Changes to a minibinder against a RatA family toxin

The target was a RatA family toxin from a type II toxin-antitoxin system of Methylicorpusculum, possibly a single domain of the protein. Its site combined a largely hydrophobic helical surface with a neighboring strand-and-loop edge that carried positive charge.

Target sequence: MTRFSRQVTLKYSPDQMYDLVNDVSAYASFIPLCSRSEVHEKSDNKLTATIAIAKGRVGFSFTTLNRMEKGQQIRMQLVSGPFKSLTGLWTFNPLESDGCLVSVEFDFEFANKLLAVAFSQIFIQVCESMIEAFKKQAKVRYDHL

Starting binder, 63 residues: DNKASGSGSAEERAEKLAEKAHKLAERLLKFMFGDDDDEDDEELEEELEEELKELQKEFEKLQ

All structures and binding outcomes here were predicted by computation, and none was observed in an experiment.

The binder's first helix lay against target V117, A118, Q121 and I122 and reached target L33 and K55. Its second helix ran from target R57 to the patch around target L114. Each variant was compared with the parent sequence, meaning the best design up to that point, and every change was in the binder.

F31R+E49L was predicted to weaken binding greatly, and no reliable pose emerged. In the parent, binder F31 had rested against target K55 and V58, and binder E49 had formed a salt bridge with target R57. Arginine probably put like charges together, while leucine could not keep the bridge. Either change could have been responsible.

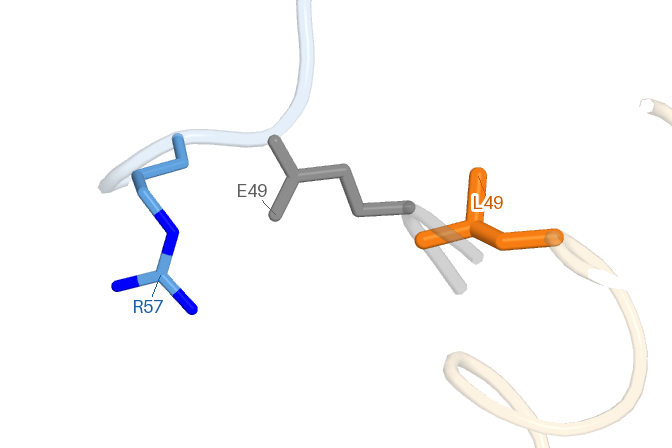
E49L overlaid on the parent's pose near target R57, with the old side chain gray, the new one orange and target residues blue. Dashes in these pictures mark polar contacts in a single prediction; some don't hold up in repeat predictions, and the text doesn't count them.

Computed binding strength for F31Y+L52F seemed about level with the parent. Tyrosine kept the contacts of binder F31, including its backbone hydrogen bond to target K55, and added a bond to that lysine's backbone. Binder F52 extended from target F119 to L114 and L115, while binder L29 lost target Q121. The added contacts brought no net gain.

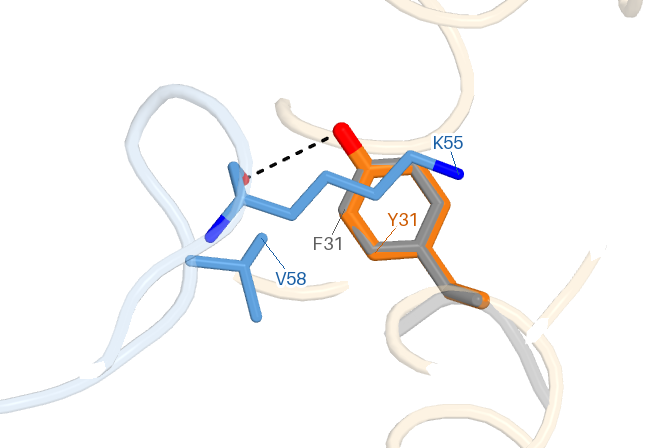
F31Y beside target K55 and V58.

Carrying A21L+F31Q, the binder was severely impaired in predicted binding and had no dependable placement. Binder A21 had only grazed target L114 and V117, so leucine may have crowded that spot. Glutamine also removed the ring lying against target K55 and V58.

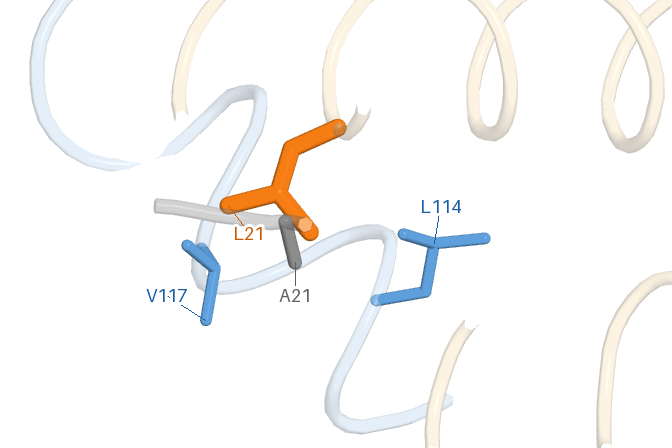
A21L beside target L114 and V117.

The modelled effect of M32Q+E49D was strongly detrimental, leaving the pose uncertain. Binder M32 had nestled among target L33, I53, A54 and I122, a nonpolar setting likely to suit an amide poorly. Aspartate kept the charge at binder position 49 but may have been too short to reach target R57.

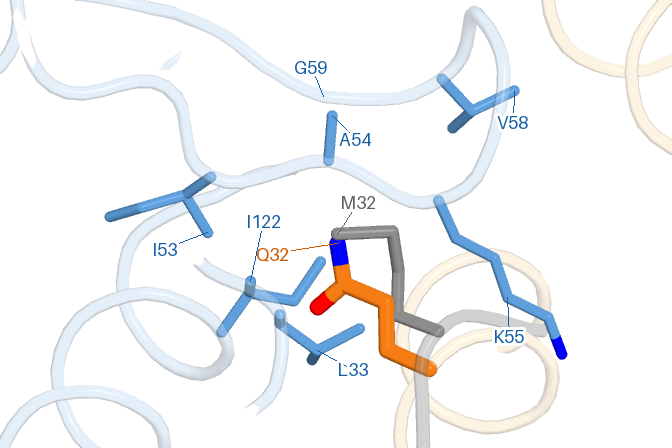
M32Q overlaid on the parent's pose among target L33, I53, A54 and I122.

With F31Y+E46Q, expected target engagement was comparable to the parent. Tyrosine again kept the ring contacts and added a hydrogen bond to the backbone of target K55. Binder position 46 only brushed target R57 as either residue, so its charge apparently mattered little in this parent.

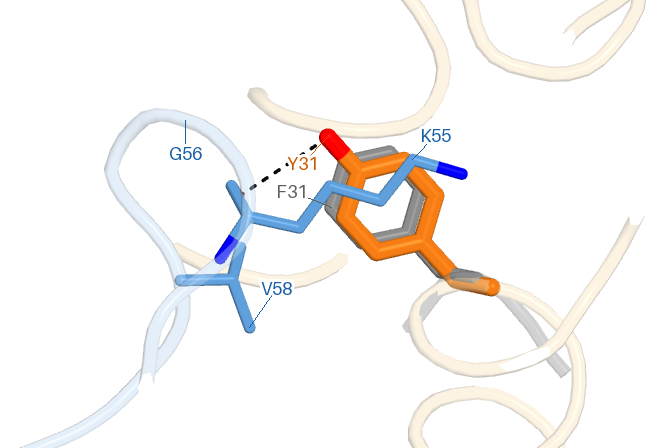
F31Y near target K55, G56 and V58.

For L28W+E49Y, predicted binding deteriorated sharply, and the model found no convincing arrangement. Binder L28 had sat against target A118, where tryptophan may have been too bulky. Tyrosine at binder position 49 also gave up the charge pairing with target R57.

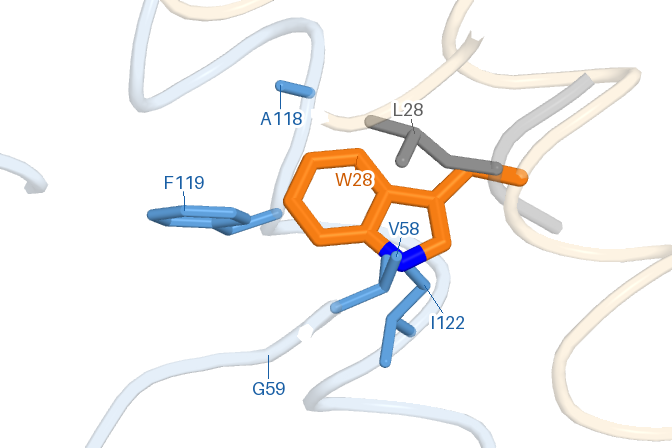
L28W near target V58, A118, F119 and I122.

F31E+L52M was predicted to weaken binding greatly, with no trustworthy pose. Methionine remained hydrophobic where binder L52 had met target F119, so the loss of the ring at binder position 31 seemed the likelier cause, though this was not isolated. A negative charge near target K55 was not enough to rescue the pair.

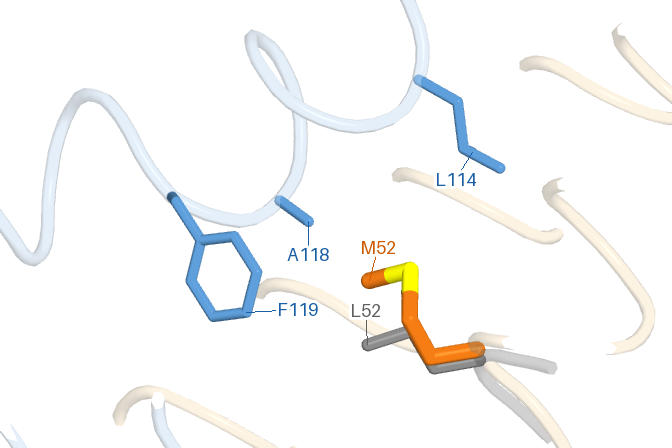
L52M near target L114, A118 and F119.

Computed binding strength for L28V+L29A was lower than for the parent. Binder position 28 exchanged target A118 for V58, and position 29 kept target I122 but lost Q121. The smaller side chains probably covered the target helix less well, and a new salt bridge from binder E46 to target R57 did not make up the difference.

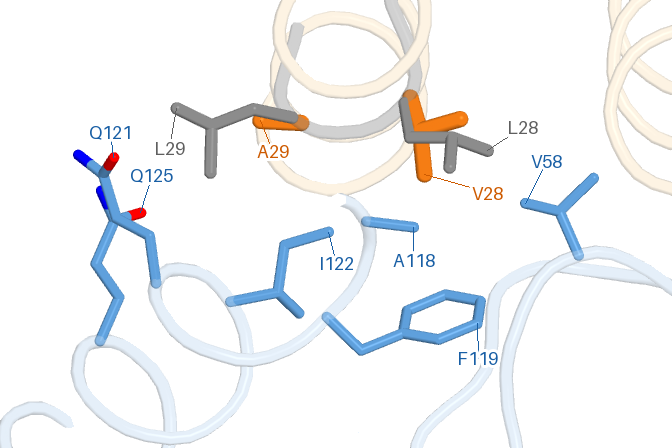
L28V+L29A near target V58, A118, Q121 and I122.

Carrying L28F+E49Y, the binder was badly impaired in modelled binding and could not be placed reliably. A ring again replaced the leucine against target A118, and the salt bridge from binder E49 to target R57 was again removed. Because both aromatic trials at binder position 28 included E49Y, neither showed whether a ring there was harmful by itself.

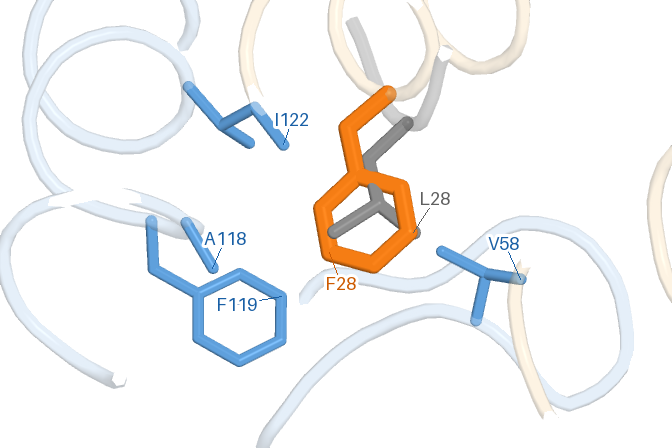
L28F near target V58, A118, F119 and I122.

The predicted effect of E45S+F59Y was favorable, and this variant became the parent sequence. Binder S45 stayed against target G56 but gave up the glutamate's salt bridge and backbone hydrogen bond with target R57. Binder Y59 touched target N112, K113 and L114, as phenylalanine had. Elsewhere, binder L28 gained target V58 and binder E46 settled against target R57. The smaller serine may have let the loop sit closer, but neither change could be credited alone.

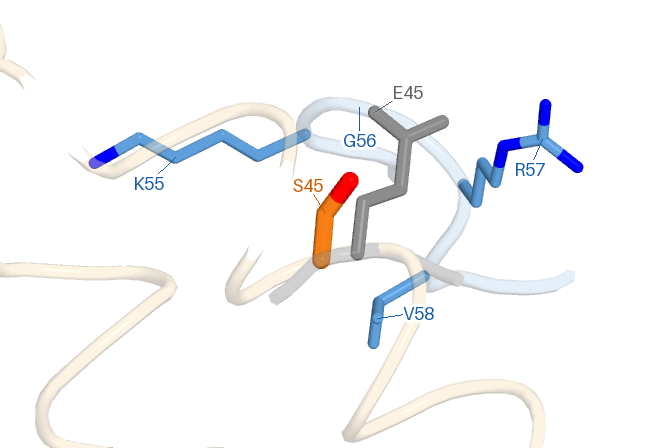
E45S beside target K55, G56, R57 and V58.

With F31M+L52F, expected engagement was reduced relative to the new parent. Binder M31 still met target K55 and V58, and F52 added target A118 to L114 and F119. Binder A25 gained target A118 and binder D41 gained target K55, while binder L28 lost target A118 and binder M32 lost target V58. L52F had been tolerated alongside tyrosine in the earlier parent, which hinted that a flexible chain was a poor substitute for the ring at position 31.

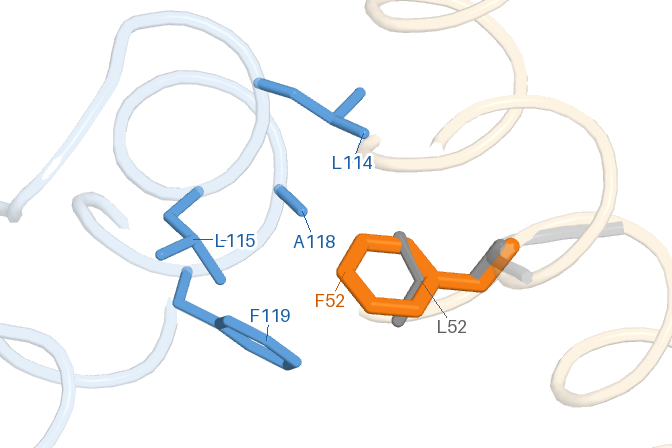
L52F near target L114, L115, A118 and F119.

For M32F+Q56L, predicted binding improved, and both changes were carried forward. Binder F32 touched the same target residues as methionine had in this parent, L33, A54, K55, V58 and I122, perhaps filling the space more snugly. Binder L56 kept target L114 and added L115, plausibly matching that oily patch better than glutamine. Binder F31 lost target V58. The share due to each change remained unknown.

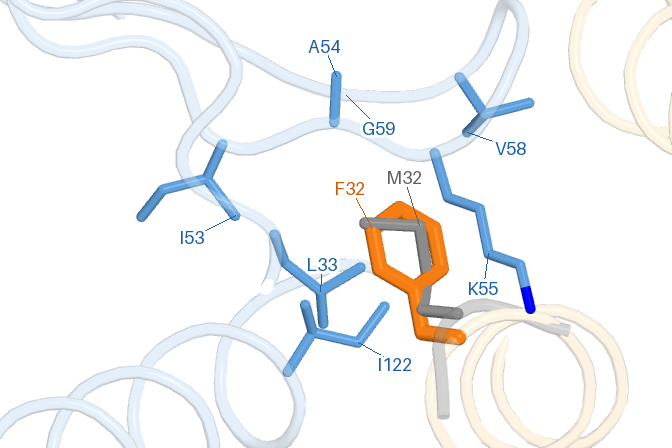
M32F among target L33, A54, K55, V58 and I122.

L29F+L48F was predicted to leave binding much as it was, and the parent was kept. Binder F29 added target Q125 to Q121 and I122, and binder F48 pressed against target V58, which leucine had scarcely reached. Binder F31 regained target V58 and binder S45 met target R57, but binder L28 lost target A118. The extra bulk seemed to be accommodated without benefit.

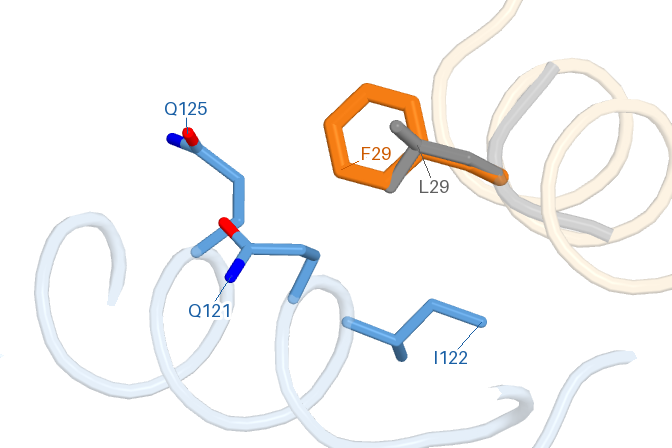
L29F beside target Q121, I122 and Q125.

Computed binding strength for G34A+D41V seemed level with the parent. Binder A34, in the loop between the helices, made a new backbone hydrogen bond to target K55, and binder V41 leaned on that lysine where aspartate had hardly touched it. Binder F31 and S45 gained target V58 and R57, respectively, while binder Y59 lost target K113. The contacts did not explain the lack of improvement.

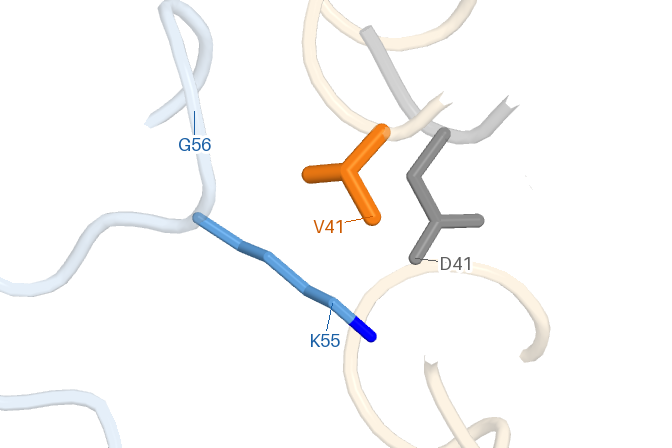
D41V near target K55 and G56.

Carrying F33M+K57R, the binder was essentially unchanged in predicted binding. Binder M33 kept target Q125 but lost target L33 and I122, and binder position 57 made no lasting contact as either residue. Binder G34 gained a backbone hydrogen bond to target K55, and binder Y59 lost target K113. The ring at binder position 33 thus appeared replaceable.

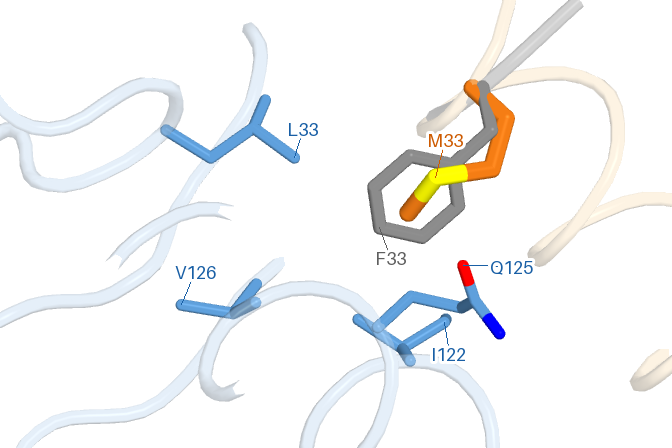
F33M near target L33, I122, Q125 and V126.

The modelled effect of F31D+E46W was strongly detrimental. Binder D31 kept the backbone hydrogen bond to target K55 but no longer lay against it. Binder W46 touched target R57 without the salt bridge that E46 made in this parent, and binder S45 lost target G56. Both changes probably loosened the hold on this edge.

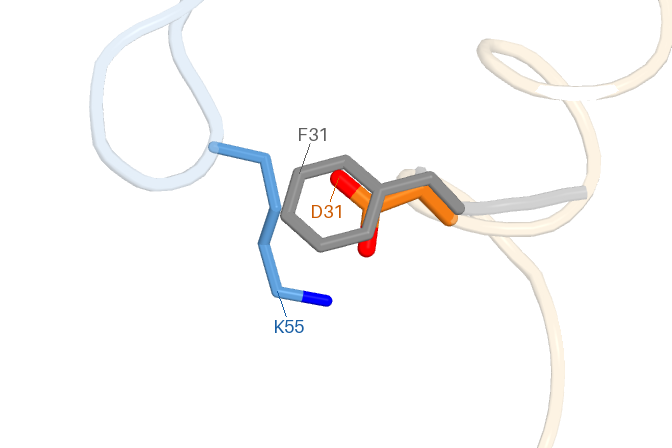
F31D beside target K55.

The best design overall carried M32F+E45S+Q56L+F59Y. It was predicted to bind better than the starting binder, with a confidently modelled interface in which binder S45 also hydrogen bonded to the backbone of target R57.

Final sequence: DNKASGSGSAEERAEKLAEKAHKLAERLLKFFFGDDDDEDDEELSEELEEELKELLKEYEKLQ

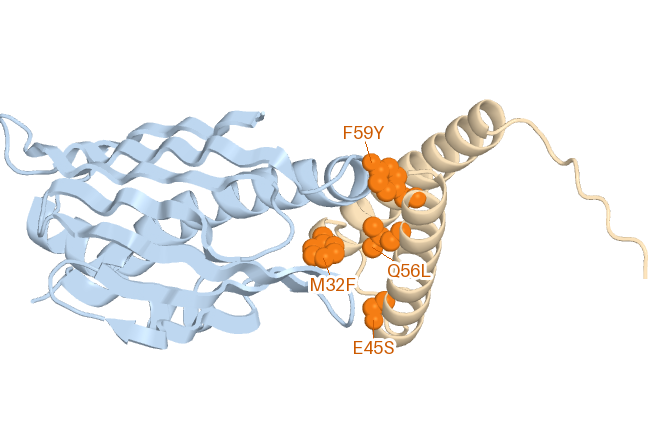
The final complex, with the target pale blue, the binder pale orange and side chains that differ from the start as orange spheres.

Against this target, the predictions favored a broad hydrophobic face with acidic partners for target R57. On the first helix, that meant leucine at binder position 28, leucine or phenylalanine at 29, phenylalanine or tyrosine at 31 against target K55, and a large nonpolar residue at 32 between target L33, V58 and I122. On the second, it meant hydrophobic residues at binder positions 52, 55 and 56 over target L114, L115 and F119, with a ring at 59 and glutamate at 49. Serine suited binder position 45, with E46 taking up a salt bridge to target R57.

Although all changes came in pairs, the predictions argued against charged or amide side chains at binder position 31, glutamine at 32, shrinking 28 and 29 together, and replacing E49. Additional contacts did not by themselves make a design better.